The surface this antibody Fv covers on SD3-1, a G-type lectin S-receptor-like kinase from Arabidopsis thaliana, is mostly loops, along with a short helix and a few aromatic residues in strands.

Target sequence: EIQLGSKLVVGENTLWVSNNGDFALGFFNPPGLLNRFSIGIWFNSNSIPYDQRKVVWVAGAGVVVSDNSSYFELTRNGELVLFDSLLGVPVWNSKTNRFSVSSALLRDDGNLVLLKDREEIVWQSFG

Starting Fv: VH: QVQLQESGPGLVKPSQTLSLTCSFSGFSLSTRGYYVGWIRQPSGKGLEWLAHIYYSGYTSYNPSLKSRLTISKDTSKNQVSLKITSVTAADTAVYFCARVRYDWFRGYYGMDVWGQGTLVTVSS VL: DIQMTQSTSSLSASVGDRVTITCRASQSISNYLSWYQQKPGKAVKLLIYDASNLETGVPSRFSGSGSGTDYTLTISSLQQEDFATYFCQQYDNYPLTFGQGTKLEIK

This is the structural model for those sequences.
Amino acid sequence: EIQLGSKLVVGENTLWVSNNGDFALGFFNPPGLLNRFSIGIWFNSNSIPYDQRKVVWVAGAGVVVSDNSSYFELTRNGELVLFDSLLGVPVWNSKTNRFSVSSALLRDDGNLVLLKDREEIVWQSFG
Amino acid sequence: QVQLQESGPGLVKPSQTLSLTCSFSGFSLSTRGYYVGWIRQPSGKGLEWLAHIYYSGYTSYNPSLKSRLTISKDTSKNQVSLKITSVTAADTAVYFCARVRYDWFRGYYGMDVWGQGTLVTVSS
Amino acid sequence: DIQMTQSTSSLSASVGDRVTITCRASQSISNYLSWYQQKPGKAVKLLIYDASNLETGVPSRFSGSGSGTDYTLTISSLQQEDFATYFCQQYDNYPLTFGQGTKLEIK
């Protein structure tokens, strides 16, 4: 379960992983772009190289950041924010700051969900 | 020891297809981590990137030449090939192949090993 | 296309000199820049990647710096083997583009 304040940074080898390990969420370099990075969810099989794993969701329909200090955060006010540190602005957010989000979960079906009271789904990536 | 070696015809007539092969050792395109690319340098001029290919088969081409270029690989032979169709005198150059580092998380970060180049002259 | 400009095409120096070679991009390239050394009859050698990271096996007298559009390669104490042509290359956006080179010659 992903707590408020959790953050992923471009170039760090850290991921949000589903409980059974089948899905991962992290930064990746989309095909056809040099050093541009998106947040995506992909099938997370140890036997498949990362760049052959199928990406099943991309934040903001593929918006990108370019700087190694850019990040993806579940903010203290319950938003998922993709932030471009070079431009100093968010390039995408979930718009959930009034949904009383308590945590996030990457489910074993690959669906990223935002939870109220750690139980009620108030936002989801498959939507 | 990582090495790349270019081979080509030396001389090609205008309007023909130029075929180049990059043979390499010390790494393979059977697994992630590298592109192999082609760069050319006309006499007395700067370097021009042409294309590169990833182990997965993914390719990128210089858009100014894209309609004439085809890059392909033979993973079992550790070879990457480049074809340039409808050549003219402007295609006379030294052609280099190079290994390019790439990572899913980090992206592209340098052409770390180059071949010594092969001269191709387009002349009638 | 991102144009890379090396304003100095040729530079004369002596062994022991500190040498600085510059490279300017036509737009910000976010430190996605590499430096290469080219000598006749030898394979091109990667020196620096990501503007400032020294490639493994490259002597520590080489260093890279810069940001945005302006980048430099510095050789702190020139050695006999450093006489060569040096060029920069950006990998911020396709197509990949190179500076035209700076030839470092014996004074």

All structures and binding changes here come from a prediction model's assessment of each variant, and none is measured. Numbering is sequential along each chain, and antibody residues are marked heavy or light.

At the start, heavy Trp104 and Phe105 in CDR-H3 lie against a hydrophobic patch around target Trp42 and Tyr50. Heavy Tyr54 and Tyr55 hydrogen-bond to target Asp51 in the helix, and both chains touch the target loop from Asn29 to Asn35.

The first mutant has tyrosine in place of heavy His52, threonine in place of heavy Tyr109 and alanine in place of heavy Gly110, and is predicted to be neutral. None of these positions holds a steady target contact before or after, which may be why. The starting Fv remains the working design.

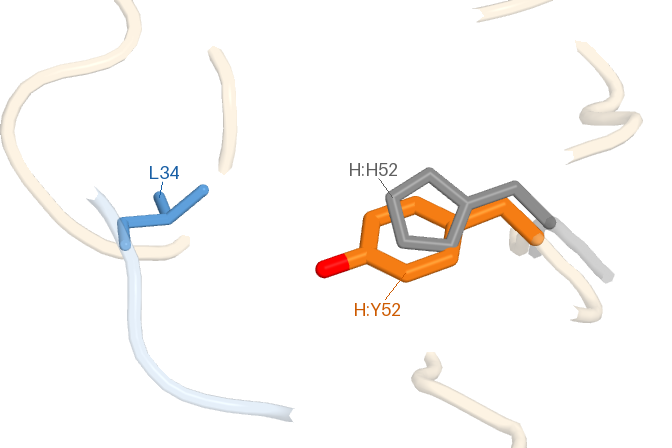
Tyrosine in place of heavy His52 near target Leu34, with the old side chain gray, the new one orange and the target blue. Each close-up shows one of several predicted models, with close polar atoms joined by dashes; the description keeps to bonds found in a majority of the models.

With serine in place of heavy Gly33, isoleucine in place of heavy Tyr58 and alanine in place of heavy Gly110, the Fv is predicted to bind more tightly. In CDR-H2, the tyrosine lies against target Pro31 and Gly32, while isoleucine keeps just the proline, a suitable nonpolar partner. The serine in CDR-H1 grazes target Asp51, and the alanine has no steady contact. Elsewhere, heavy Tyr35 gains a hydrogen bond to the target Gly32 backbone, while heavy Tyr54 and Tyr55 give up contacts with target Asp51. No single mutation can take the credit, and all three enter the working design.

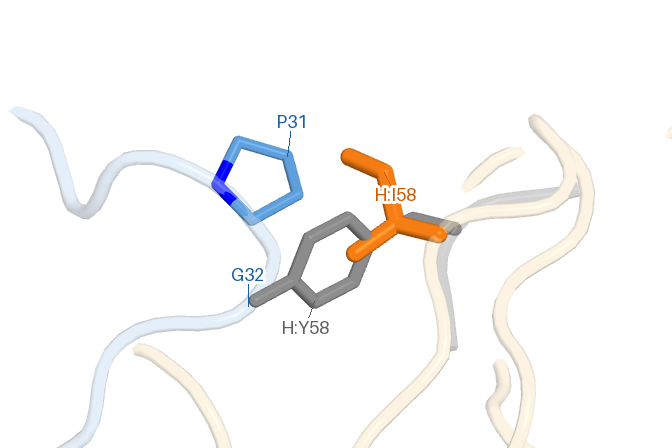
Isoleucine in place of heavy Tyr58 beside target Pro31 and Gly32, with the old binder overlaid on the new pose.

Asparagine in place of heavy Tyr102 leaves predicted binding about the same. The CDR-H3 tyrosine rests on target Asn29 and Pro31 and hydrogen-bonds to the former's backbone, whereas the shorter asparagine only brushes target Asn29. New hydrogen bonds from heavy Thr31 and Arg32 to target Asp51 may offset the loss. The tyrosine stays.

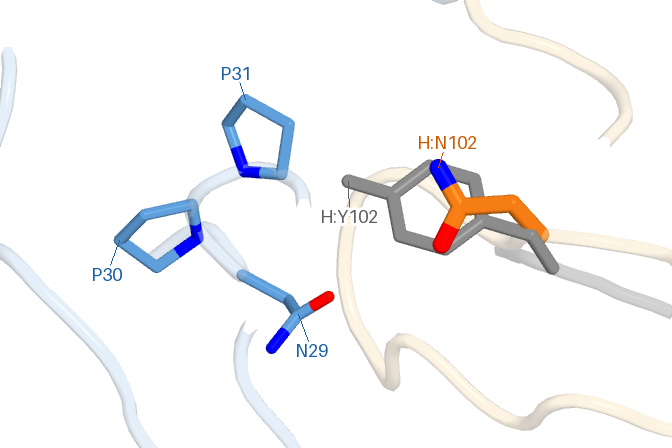
Asparagine in place of heavy Tyr102, with target Asn29, Pro30 and Pro31.

Histidine in place of heavy Asp103, together with leucine in place of light Asp92, is predicted to be deleterious. In CDR-H3, the histidine loses a faint contact with target Asn29. In CDR-L3, leucine still touches target Asn35 but cannot make the aspartate's hydrogen bond. Leaving that amide with a nonpolar neighbor is a plausible cost, although the histidine may contribute too. Neither is kept.

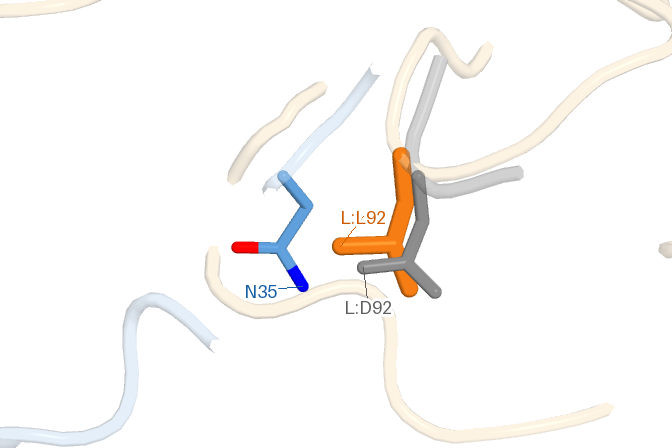
Leucine in place of light Asp92 next to target Asn35.

A mutant with serine in place of heavy Arg32 and threonine in place of heavy Tyr109 is superior by the score. The CDR-H1 arginine contacts target Asp51 and Gln52, including a hydrogen bond to the backbone, yet neither new residue touches the target steadily. Light Tyr94 does gain packing and a hydrogen bond at target Gly32. Perhaps trimming two large side chains lets the Fv settle onto that loop, but contacts at the mutated sites don't explain the gain. Both mutations carry forward.

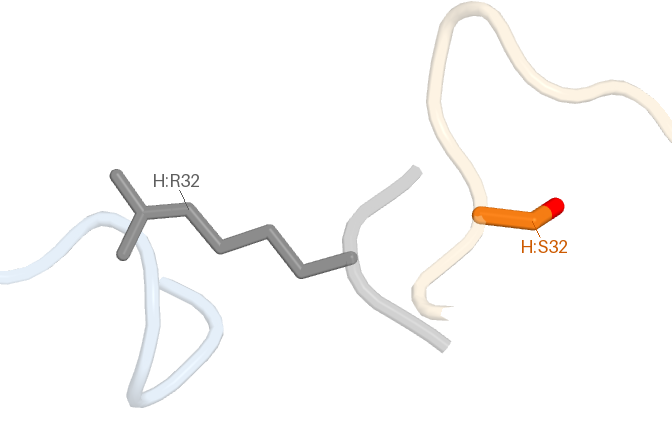
Serine in place of heavy Arg32, with the old binder overlaid on the new pose and no target residue near enough to draw.

Glycine in place of heavy Ser33 plus tyrosine in place of heavy Ser60 is probably inferior by the score. In the working design, heavy Ser33 now hydrogen-bonds to target Asp51, and glycine, having no hydroxyl, only skims it. The CDR-H2 tyrosine loses the serine's marginal contact with target Gly32, and light Tyr94 stops packing there. Either site could be responsible, and both serines stay.

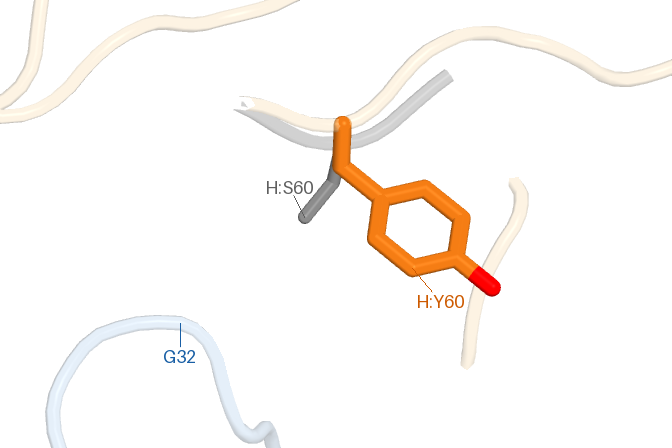
Tyrosine in place of heavy Ser60 near target Gly32.

Valine in place of light Tyr32 is predicted to be neutral. This CDR-L1 tyrosine lies against target Asn35 and Asp67 and hydrogen-bonds to the latter. Valine keeps only the asparagine contact, but light Ser30 picks up a hydrogen bond to target Asp67, which may compensate. The working design is unchanged.

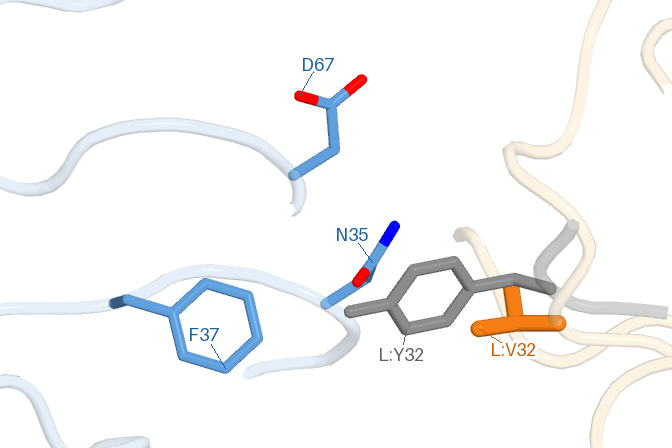
Valine in place of light Tyr32, with target Asn35, Phe37 and Asp67.

The next mutant combines glycine in place of heavy Ser33, glutamine in place of heavy Arg106 and tryptophan in place of light Tyr94, and is predicted to bind slightly more weakly. The serine's bond to target Asp51 disappears. In CDR-H3, the arginine grazes target Phe37, and glutamine adds only glancing contacts with target Gly11 and Asn13. In CDR-L3, tryptophan preserves the packing on target Leu34 and the bond to the target Gly32 backbone, but no longer lies against that glycine. The larger ring seems to add little, and the set is dropped.

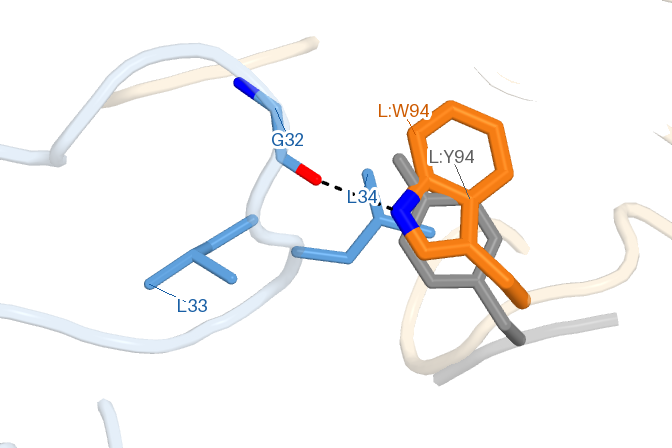
Tryptophan in place of light Tyr94 beside target Gly32, Leu33 and Leu34.

Glycine in place of heavy Ser33, with tyrosines in place of heavy His52 and Ser60, makes the Fv less likely to bind, by the model. Heavy Tyr60 now packs against target Gly32 and bonds to the target Pro31 backbone, while heavy Tyr52 just reaches target Leu34. However, the serine's bond to target Asp51 is gone and heavy Ile58 comes off target Pro31. Those losses may outweigh the new contacts, and nothing carries forward.

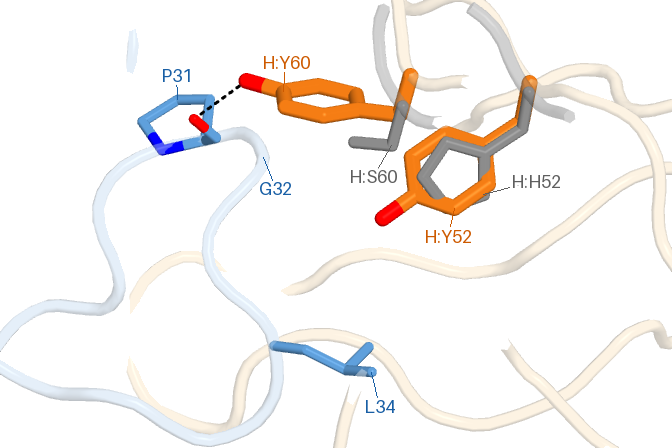
Tyrosines in place of heavy Ser60 and His52, with target Pro31, Gly32 and Leu34.

Putting glycine in place of heavy Ser33 and tyrosines in place of heavy Ile58 and Ser60 is predicted to be strongly deleterious. Heavy Tyr58 still covers target Pro31, and heavy Tyr60 bonds to the target Gly32 backbone. But heavy Tyr35 loses its own bond to that backbone, heavy Tyr54 and Tyr102 leave the proline, and the glycine has no hold on target Asp51. A reasonable inference is that two extra rings crowd the loop and displace its other partners. The working design stands.

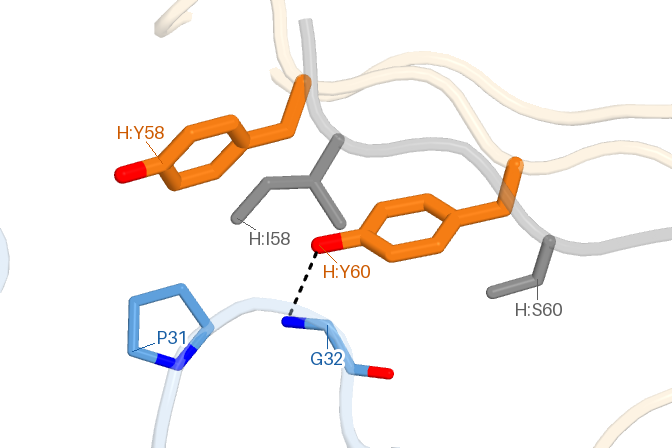
Tyrosines in place of heavy Ile58 and Ser60 beside target Pro31 and Gly32.

Phenylalanine in place of heavy Leu29, with asparagines in place of heavy Ser60 and light Asp92, is predicted to be slightly beneficial. Where the serine hardly reaches target Gly32, heavy Asn60 packs against it and bonds to its backbone, as suits a compact amide facing an exposed peptide group. Light Asn92 retains both the packing and the hydrogen bond at target Asn35, unlike the earlier leucine. Neither residue at heavy position 29 makes steady contact. The new bond is an appealing explanation, though it isn't tested alone. All three join the working design.

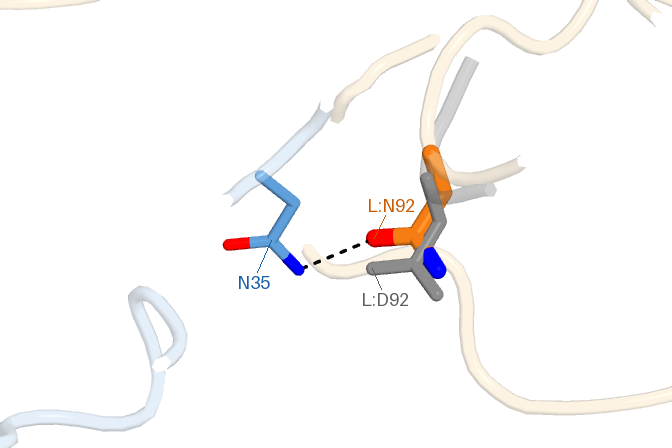
Asparagine in place of light Asp92 next to target Asn35.

Leucine in place of heavy Phe29, threonine in place of heavy Ser30 and glycine in place of heavy Ser33 give a mutant slightly inferior by the score. All lie in CDR-H1, and the first two positions stay clear of the target. Target Asp51 loses hydrogen bonds from both heavy Ser33 and heavy Tyr55, a likely source of the decline. These mutations are left out.

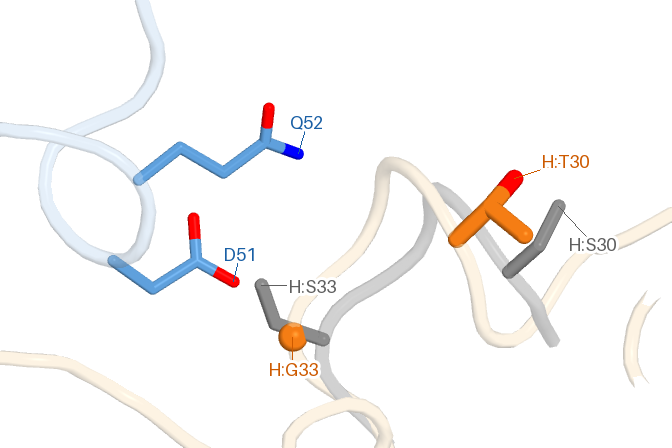
Glycine in place of heavy Ser33 and threonine in place of heavy Ser30, with target Asp51 and Gln52.

With lysine in place of heavy Tyr54, the Fv is predicted to bind far more weakly. The CDR-H2 tyrosine spans two parts of the site, lying against target Pro31 and hydrogen-bonding to target Asp51. Lysine forms a salt bridge with the aspartate but abandons the proline. The pose shifts, and heavy Thr31, Ser33 and Tyr35 all lose hydrogen bonds to the target. Despite some new contacts elsewhere, a flexible charged chain apparently cannot replace a ring that helps position the Fv. The tyrosine is retained.

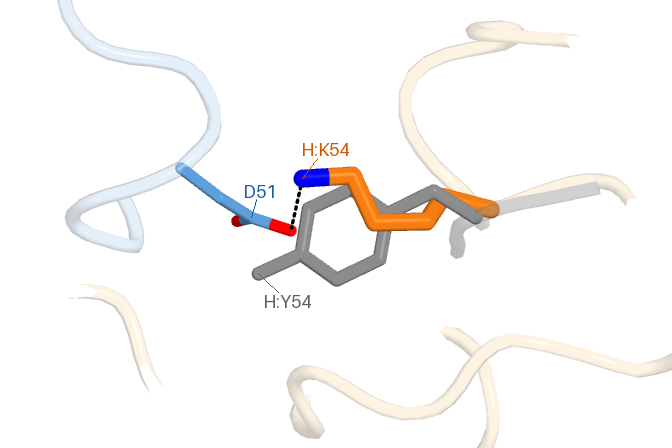
Lysine in place of heavy Tyr54 at target Asp51, with the old binder overlaid on the new pose.

Leucine in place of heavy Phe29, glycine in place of heavy Ser33 and asparagine in place of light Ser34 leave the Fv slightly less likely to bind, by the model. Of these, only the glycine steadily contacts the target, bonding to its Asp51 through the backbone. Even so, heavy Tyr55 loses its bond to that aspartate and light Asn92 its packing on target Asn35, which may account for the small drop. The mutant is set aside.

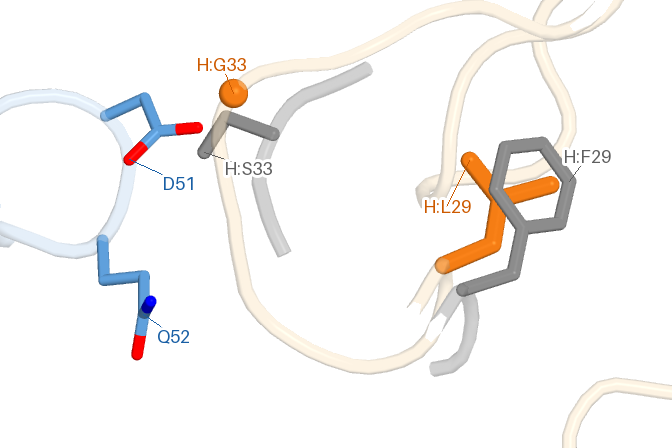
Glycine in place of heavy Ser33 and leucine in place of heavy Phe29, with target Asp51 and Gln52.

The best design overall therefore carries heavy Phe29, Ser32, Ser33, Ile58, Asn60, Thr109 and Ala110, plus light Asn92. It is far superior to the start by the score, and its interface is modelled with confidence.

Final Fv: VH: QVQLQESGPGLVKPSQTLSLTCSFSGFSFSTSSYYVGWIRQPSGKGLEWLAHIYYSGITNYNPSLKSRLTISKDTSKNQVSLKITSVTAADTAVYFCARVRYDWFRGYTAMDVWGQGTLVTVSS VL: DIQMTQSTSSLSASVGDRVTITCRASQSISNYLSWYQQKPGKAVKLLIYDASNLETGVPSRFSGSGSGTDYTLTISSLQQEDFATYFCQQYNNYPLTFGQGTKLEIK

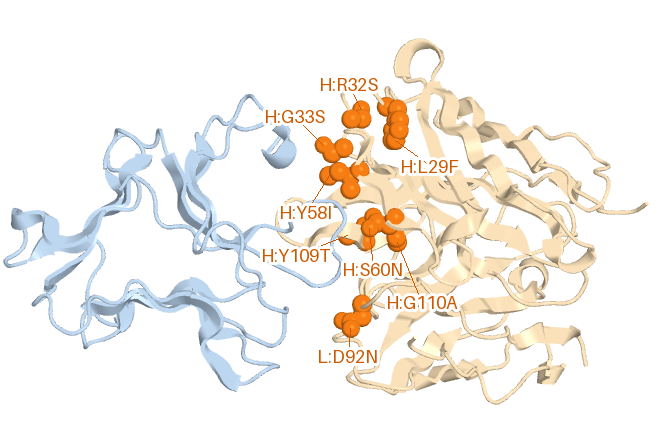
The final complex, with the target pale blue, the binder pale orange and side chains that differ from the start as orange spheres.

The predictions favor a binder that holds the target's Asp51 and its Pro31–Gly32 loop segment together. Heavy Tyr54 touches both and has the clearest single-mutation support. Around the aspartate, hydroxyls on heavy Ser33 and Tyr55 look useful: every mutant reverting that serine to glycine trends downward, though always alongside other mutations. Along the loop, the favored combination is nonpolar heavy Ile58 on the proline, with heavy Tyr35, heavy Asn60 and light Tyr94 bonding to the glycine's backbone. Light position 92 appears to suit a small polar partner for target Asn35. Heavy Trp104 and Phe105 cover the hydrophobic patch with aromatic rings, though alternatives are untested, while heavy Tyr102 and light Tyr32 each tolerate a smaller residue. The predictions argue against lysine at heavy position 54 and, less directly, against bulky tyrosines at heavy positions 58 and 60 or leucine at light position 92.